# Designing a minibinder for a Campylobacter SixA protein

The target is a SixA phosphatase family protein from an unclassified Campylobacter.

Target sequence: MKKIYFIRHAKTEKIATAENLQIFCDEFGDKFLSGRGHNKANFGSDFVRNLNEIGREGAKILAQKFARNGILPSVIITSGANRAVQTAQIIANELKFNGKFITNDELYESGQSEMLNFIKQLNDKFERIFIVAHNPTIALTADFLCFDFEIESFPPSSCLGVKFQTQNFSQISRNSGEKIFYHNPKANLL

Starting binder sequence: MPSKNEIVRDVEATGDPEYFEIRRAFNDREDAIDDNPDATLEDYQAVYAEFQQQVEELAEKRRQQ

The two are predicted to dock like this:
């Protein structure tokens, strides 16, 4: 049985600033700076836009909802864009997760077919996957895989958790999973 | 019948350059409402629905050609 939590990164500053690298380094140390996902020649200034203050709070709220529901990852996988890494790290910190944390730059500009292929090739030793990435691909892929839920909006910090009865990620396909978790931060504003 | 999201996925799979222009415009509109702390569920739904509608119109245009 496999579980995948599809997460859109949290709210992000409009324009990257000169301090973005230092801010990122101060929070996460140097392990994410030494060329892992921050190649300026390939991705430009959008790649290094950081979460804004509202986005950081939104990521904490999502993580606290995971904690209250007893939801823990076996691996966290994130796009290499600063905003995605920052969202993933806030979630890991709130859950006190010290396990495997993977950055994959291909998730920054992937389409739906690329994301599905990535999922099908995941190591089957992992059972509970958190994937932090970008719209529309993250929302469309989650919707495609989930038979009992249709995504009509996926604001920053949204999550759809999907359970699959398969033993292998390669068997995951259209409508093969069912919803086990949903968080839309705008749907909770009464 | 395919859902609106299935139509979007199918159009993306064709590699149509106009789809990627629509997707970039969608990302720009989402970034604009992401900057607004007062943005509502309805604002996000409207931007997503406009994206879906533009892709559906592209799909129809291609069927007529």
């Amino acid at each position: 049985m496999k579980k995948i939590y599809f997460i859109r990164h949290a709210k992000t500053e409009k324009i990257a600033t000169a301090e973005n690298l230092q801010i990122f380094c101060d929070e996460f140390g140097d392990k994410f700076l030494s060329g892992r996902g921050h190649n300026k020649a390939n991705f430009g200034s959008d790649f290094v836009r950081n979460l804004n203050e509202i986005g950081r709070e939104g990521a904490k709220i999502l993580a606290q909802k995971f904690a209250r529901n007893g939801i823990l990852p076996s691996v966290i996988i994130t796009s290499g864009a600063n905003r995605a890494v920052q969202t993933a790290q806030i979630i890991a910190n709130e859950l006190k997760f010290n396990g495997k944390f993977i950055t994959n730059d291909e998730l920054y500009e992937s389409g739906q077919s690329e994301m599905l292929n990535f999922i099908k090739q995941l190591n089957d030793k992992f059972e509970r996957i958190f994937i932090v990435a970008h719209n529309p691909t993250i929302a469309l892929t989650a919707d495609f895989l989930c038979f009992d839920f249709e995504i009509e909006s996926f604001p920053p910090s949204s999550c759809l958790g999907v359970k699959f009865q398969t033993q292998n990620f390669s068997q995951i396909s259209r409508n093969s999973g069912e919803k086990i978790f949903y968080h839309n931060p705008k749907a909770n504003l009464l | 019948m395919p859902s609106k999201n299935e139509i979007v996925r199918d159009v993306e799979a064709t590699g149509d350059p106009e789809y990627f222009e629509i997707r970039r415009a969608f990302n720009d509109r989402e970034d604009a409402i992401d900057d607004n702390p007062d943005a509502t569920l309805e604002d996000y739904q409207a931007v997503y629905a406009e994206f879906q509608q533009q892709v559906e119109e592209l799909a129809e245009k291609r069927r007529q050609q």

All structures and binding effects described here are computed, not measured.

## 1. R9T

According to the model, R9T likely diminishes binding. In the binder's first helix, R9 rests against the target's Q112 and F144. Threonine keeps no stable contact, probably because it is too short to reach them, and the binder docks differently.

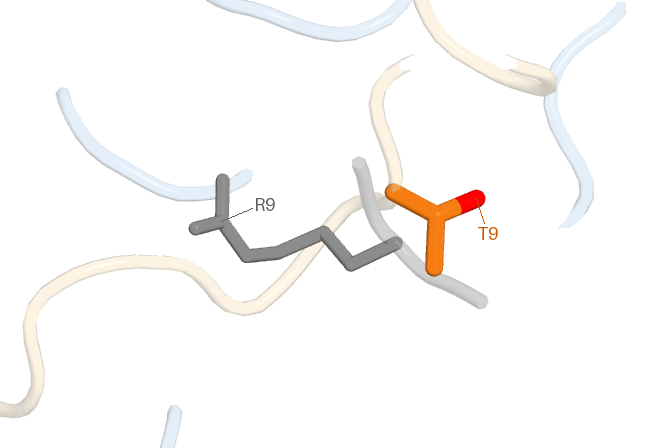
R9T, with the old binder overlaid on the new pose and no target residue near enough to draw; close-ups show old side chains in gray, new ones in orange and target residues in blue. In every panel, a dashed line is a polar contact in that particular model; some don't hold up in repeat predictions, and the text doesn't count them.

## 2. L41K

The L41K variant is predicted to bind less tightly than the best design so far. This third-helix position touches the target's K186 and A187 with either side chain. Placing a positive charge beside K186 may be the cost, despite new hydrogen bonds from binder D34 and Q45 to the target's K11 backbone and E152, respectively.

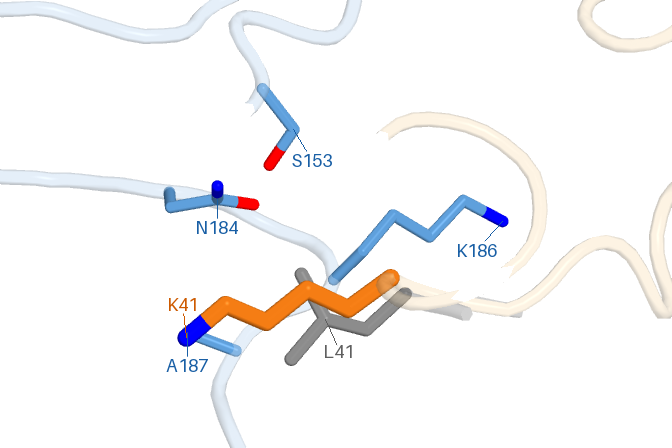
L41K beside the target's S153, N184, K186 and A187.

## 3. L41I

With L41I, modelled binding is about as strong as in the best design so far. Isoleucine preserves leucine's hydrophobic character and its contacts with the target's K186 and A187, so branching seems to matter little here. Leucine stays.

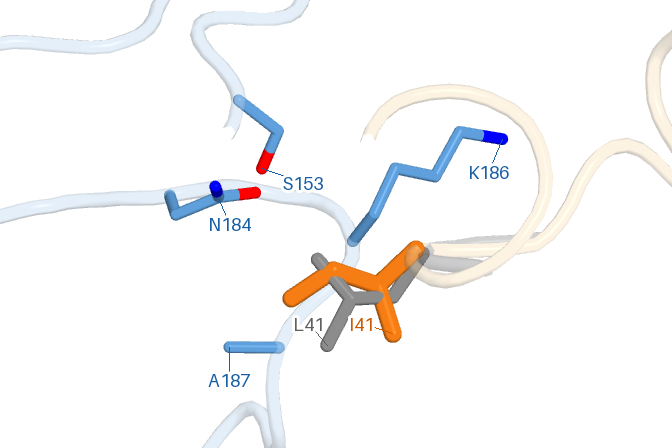
L41I beside the target's S153, N184, K186 and A187.

## 4. V8W

The model suggests that V8W greatly diminishes binding. V8, in the binder's first helix, makes a compact hydrophobic contact with the target's L140. Tryptophan instead lies against the target's E109 in a different pose, suggesting that the original site cannot accommodate its bulk.

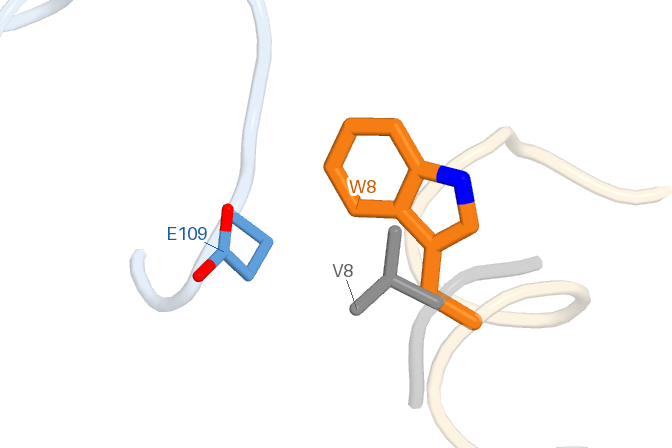
V8W near the target's E109, with the old binder overlaid on the new pose.

## 5. D34E/Y48G

The D34E/Y48G variant is expected to bind far less tightly than the best design so far. Beforehand, second-helix D34 forms a salt bridge with the target's R8 and touches its P156, while third-helix Y48 meets its E152. The variant cannot be placed reliably, so its contacts are unknown. Glycine removes an aromatic surface and tends to destabilize helices, but neither mutation is tested alone.

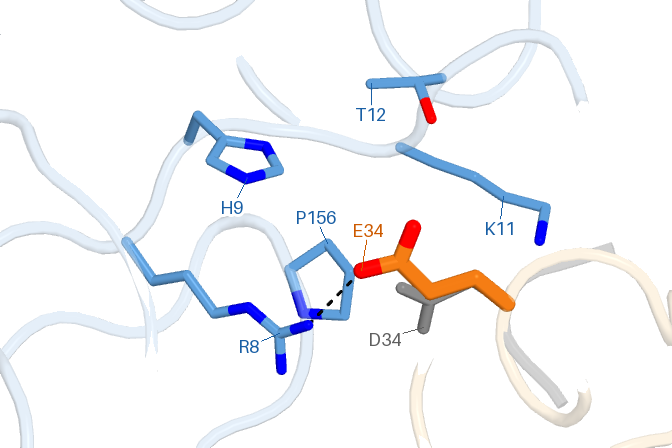
D34E with the target's R8, H9, K11, T12 and P156.

## 6. E12G/D34E

For E12G/D34E, predicted binding is weaker than in the best design so far. First-helix E12 lies against the target's G111 and Q112, hydrogen-bonding to the Q112 backbone. Glycine gives this up and only grazes the target's F43 and G44 in an altered pose. Binder E34 retains the target contacts at R8 and P156 and adds a backbone hydrogen bond with K186. The contacts hint that E12G is the costlier mutation, without establishing it.

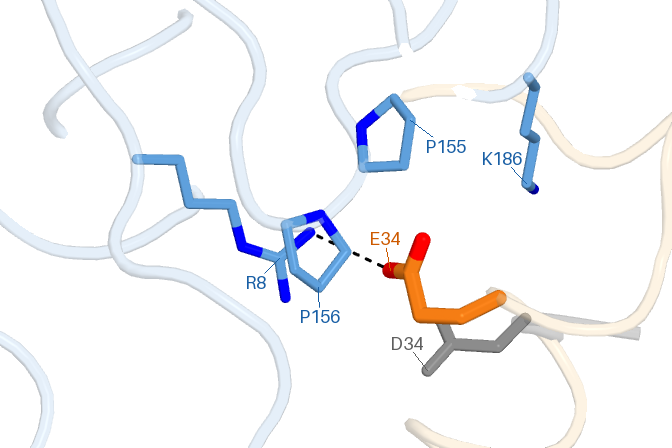
D34E near the target's R8, P155, P156 and K186, with the old binder overlaid on the new pose.

## 7. E12T

By the model's account, E12T sharply reduces binding. The binder changes pose, trading glutamate's hold on the target's G111 and Q112 for a glancing contact with its E109. Threonine's short, branched side chain is poorly suited to helices, which may add to the loss.

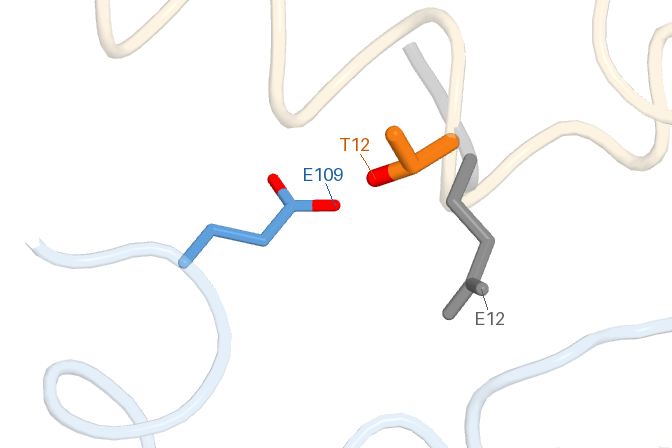
E12T near the target's E109, with the old binder overlaid on the new pose.

## 8. E12D/Y48L

The E12D/Y48L variant is predicted to hold the target less tightly than the best design so far. Aspartate keeps the charge and still touches the target's G111, but loses Q112 and its hydrogen bond, plausibly through shorter reach. Leucine keeps the target's E152 and adds its I151, while binder E6 settles against the target's R174. Either mutation could be responsible.

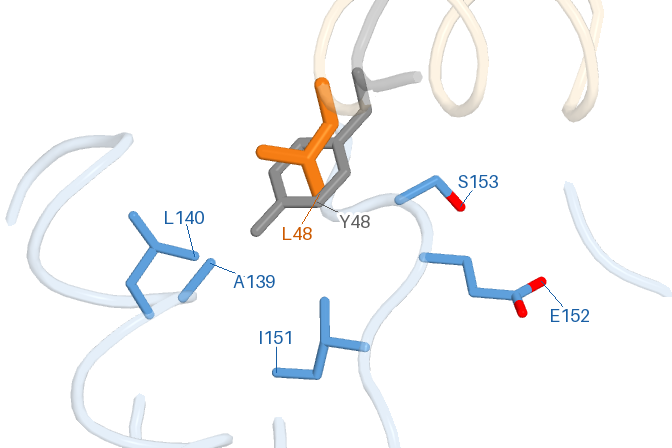
Y48L among the target's A139, L140, I151, E152 and S153.

## 9. R9Y/L41R

In the R9Y/L41R variant, computed binding is much weaker than in the best design so far. Tyrosine still meets the target's Q112 and F144, while the new arginine keeps its K186 but loses A187. Binder D31 also loses its salt bridge with the target's R49, although binder E6, Y19 and R23 gain contacts. Repulsion from the target's K186 would echo L41K, but the two mutations' effects cannot be separated.

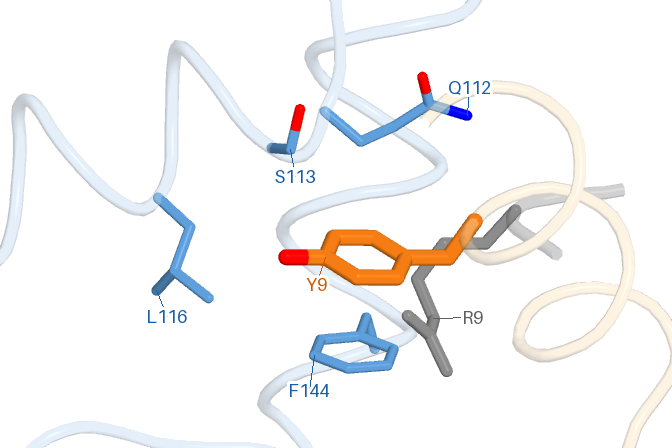
R9Y with the target's Q112, S113, L116 and F144.

## 10. V8L/Q45H

The model indicates that V8L/Q45H likely lowers binding. In a changed pose, binder position 8 leaves the target's L140 for E109, as it does with tryptophan. Third-helix Q45 only brushes the target's E152 and S153, whereas histidine now meets its L140. Position 8 may have little spare room, though histidine could also drive the shift.

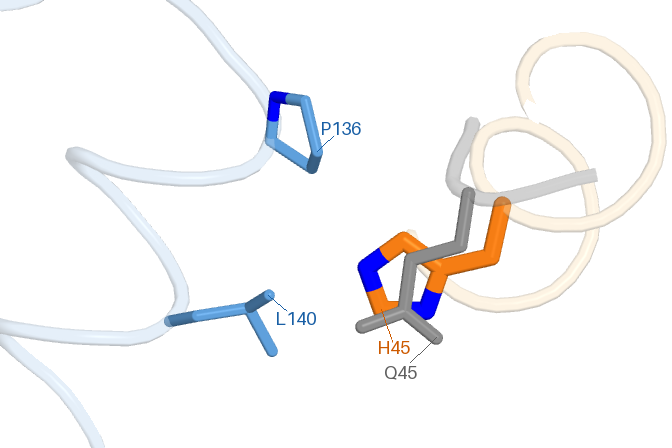
Q45H near the target's P136 and L140, with the old binder overlaid on the new pose.

## 11. E12M

The E12M variant is expected to bind much less tightly than the best design so far. Methionine has glutamate's reach but no carboxylate to accept a hydrogen bond from the target's Q112 backbone. It rests against the target's Y108 and E109 in a different pose, so length alone appears insufficient.

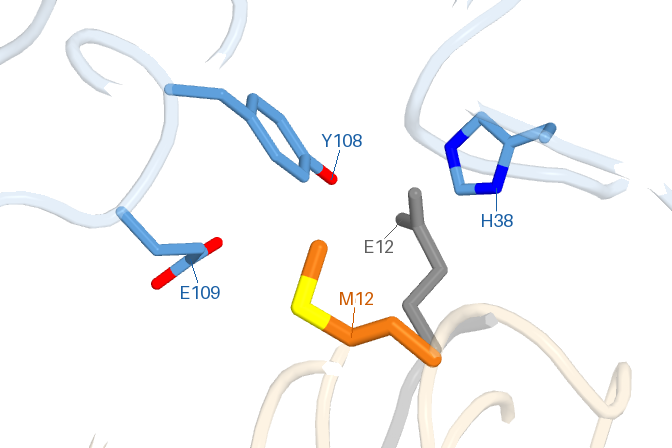
E12M near the target's H38, Y108 and E109, with the old binder overlaid on the new pose.

## 12. E6R

With E6R, predicted binding is roughly as strong as in the best design so far. Reversing this first-helix charge removes a salt bridge with the target's R174, leaves arginine without a lasting partner and changes the pose. The bridge seems dispensable, though the contacts do not show what compensates. The mutation is not kept.

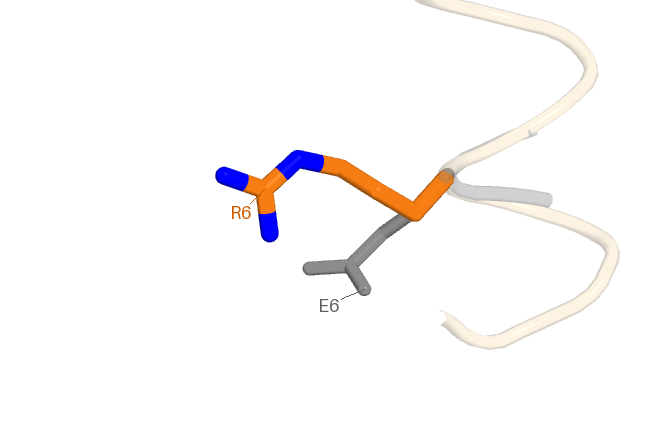
E6R, with the old binder overlaid on the new pose and no target residue near enough to draw.

## 13. E12N

According to the model, E12N likely has little effect on binding. The binder adopts another pose, in which asparagine hydrogen-bonds to the target's Y108 instead of engaging its G111 and Q112. This alternative polar contact may offset the loss. Glutamate is retained.

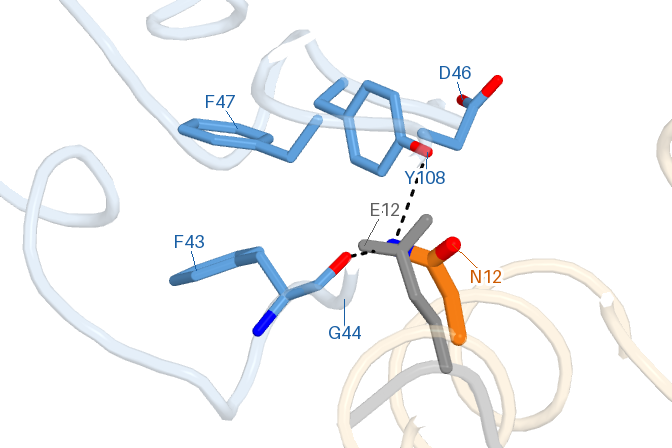
E12N near the target's F43, G44, D46, F47 and Y108, with the old binder overlaid on the new pose.

## 14. D35H

The D35H variant is predicted to bind more tightly than the best design so far. In the binder's second helix, D35 touches only the target's K14. Histidine lies against both E13 and K14 and hydrogen-bonds to the backbone of T12, E13 and K14. Its ring can donate and accept hydrogen bonds, which probably suits this target loop. Binder E30 also fits more closely against the target's R8. D35H is carried forward.

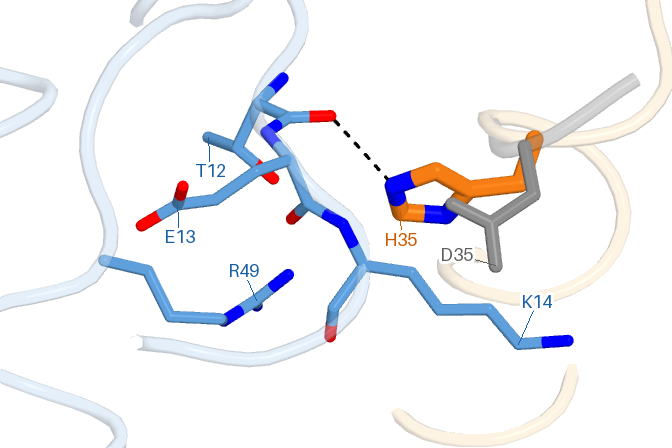
D35H with the target's T12, E13, K14 and R49.

## 15. E6Q/Y48W

Adding E6Q/Y48W makes modelled binding stronger than in the best design so far. Glutamine gives up the salt bridge with the target's R174 and only skims that residue and F144. Where tyrosine meets just the target's E152, tryptophan also covers its nonpolar P136, A139 and L140.

Binder R9 gains contact with the target's L140, a hydrogen bond to that residue's backbone and a salt bridge with the target's D143, while binder E12 loses some contact with the target's Q112. Broader hydrophobic burial is a plausible explanation, but neither mutation is isolated. Both are carried forward alongside D35H.

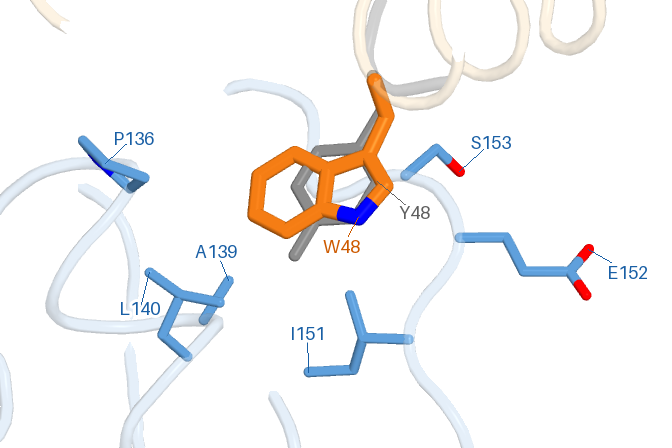
Y48W among the target's P136, A139, L140, I151, E152 and S153.

## 16. D34S

The model suggests that D34S leaves binding about unchanged. Serine loses the salt bridge with the target's R8 and only grazes its K11 and P156. Binder E30 and H35 shed some contacts too. These losses do not explain the even outcome, although E30 still supplies a negative charge to the target's R8. Aspartate stays.

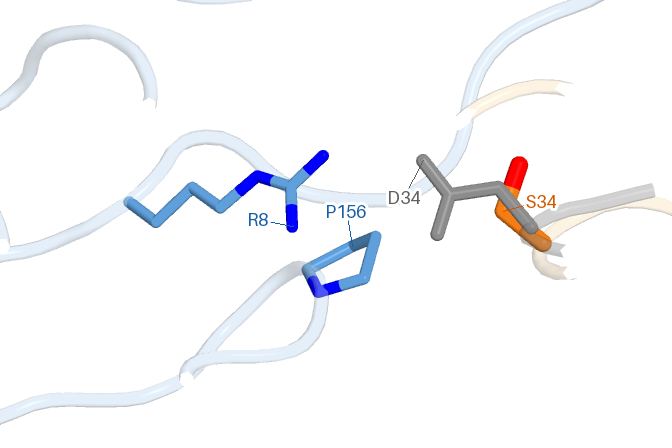
D34S beside the target's R8 and P156.

## 17. L41G/F51Y

The L41G/F51Y variant is expected to bind about as tightly as the best design so far. Glycine replaces leucine's contacts with faint ones at the target's K186 and L189. Third-helix position 51 keeps an aromatic ring against the target's P136. Leucine may contribute little, or tyrosine may compensate. Neither mutation is kept.

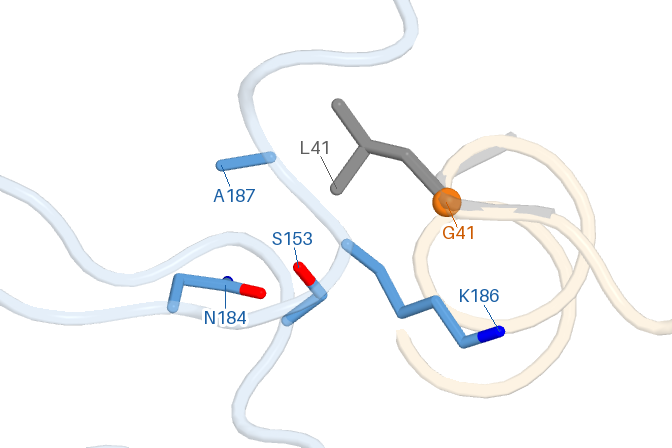
L41G beside the target's S153, N184, K186 and A187.

## 18. R9Q/E12S

For R9Q/E12S, computed binding is about as strong as in the best design so far. Glutamine preserves arginine's contacts with the target's Q112, L140 and F144, including the backbone hydrogen bond, and hydrogen-bonds to its D143 in place of the salt bridge. Serine loses the target's G111 and its Q112 hydrogen bond, and binder N5 leaves the target's L140. New contacts from binder D10 and Q45 to the target's R174 and E152, respectively, may compensate. The pair is not adopted.

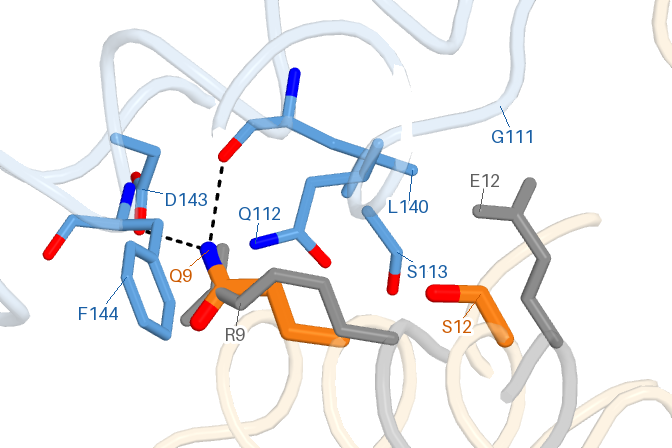
R9Q/E12S with the target's G111, Q112, S113, L140, D143 and F144.

## The final design

The best design overall is E6Q/D35H/Y48W. It is predicted to bind far more strongly than the starting binder, through a confidently modelled interface.

Final binder sequence: MPSKNQIVRDVEATGDPEYFEIRRAFNDREDAIDHNPDATLEDYQAVWAEFQQQVEELAEKRRQQ

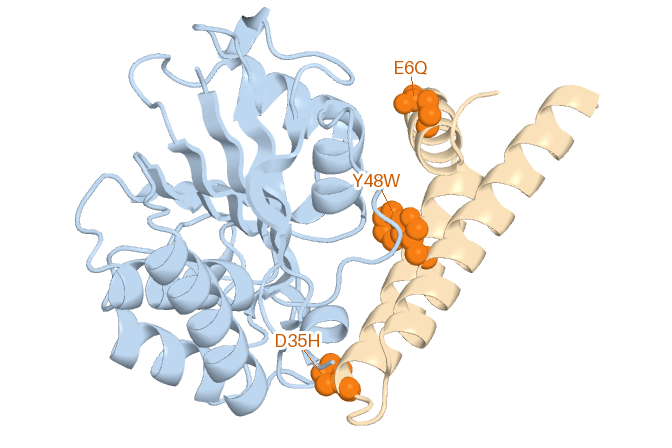
The final complex, with the target in pale blue, the binder in pale orange and the mutated side chains as orange spheres.

## What this target wants from a binder

The predictions favor covering the target's P136, A139 and L140 with nonpolar side chains: a compact valine at binder position 8 and a broad tryptophan at 48, the latter tested only with E6Q. At binder position 35 they favor histidine, which engages the backbone of the target's T12–K14 loop.

Binder position 9 appears to need a long polar side chain that reaches the target's Q112 and F144. Glutamate suits binder position 12, though asparagine, or serine paired with R9Q, is tolerated. The salt bridges from binder positions 6 and 34 seem individually dispensable.

Other binder residues support the modelled interface but are never mutated. N5 hydrogen-bonds to the target's D143, E30 and D31 pair with its R8 and R49, and aromatic F26 and Y44 rest on its P136 and P155/P156, respectively.

The predictions argue against extra bulk at binder position 8, threonine at 9, threonine or methionine at 12, and a positive charge at 41, beside the target's K186.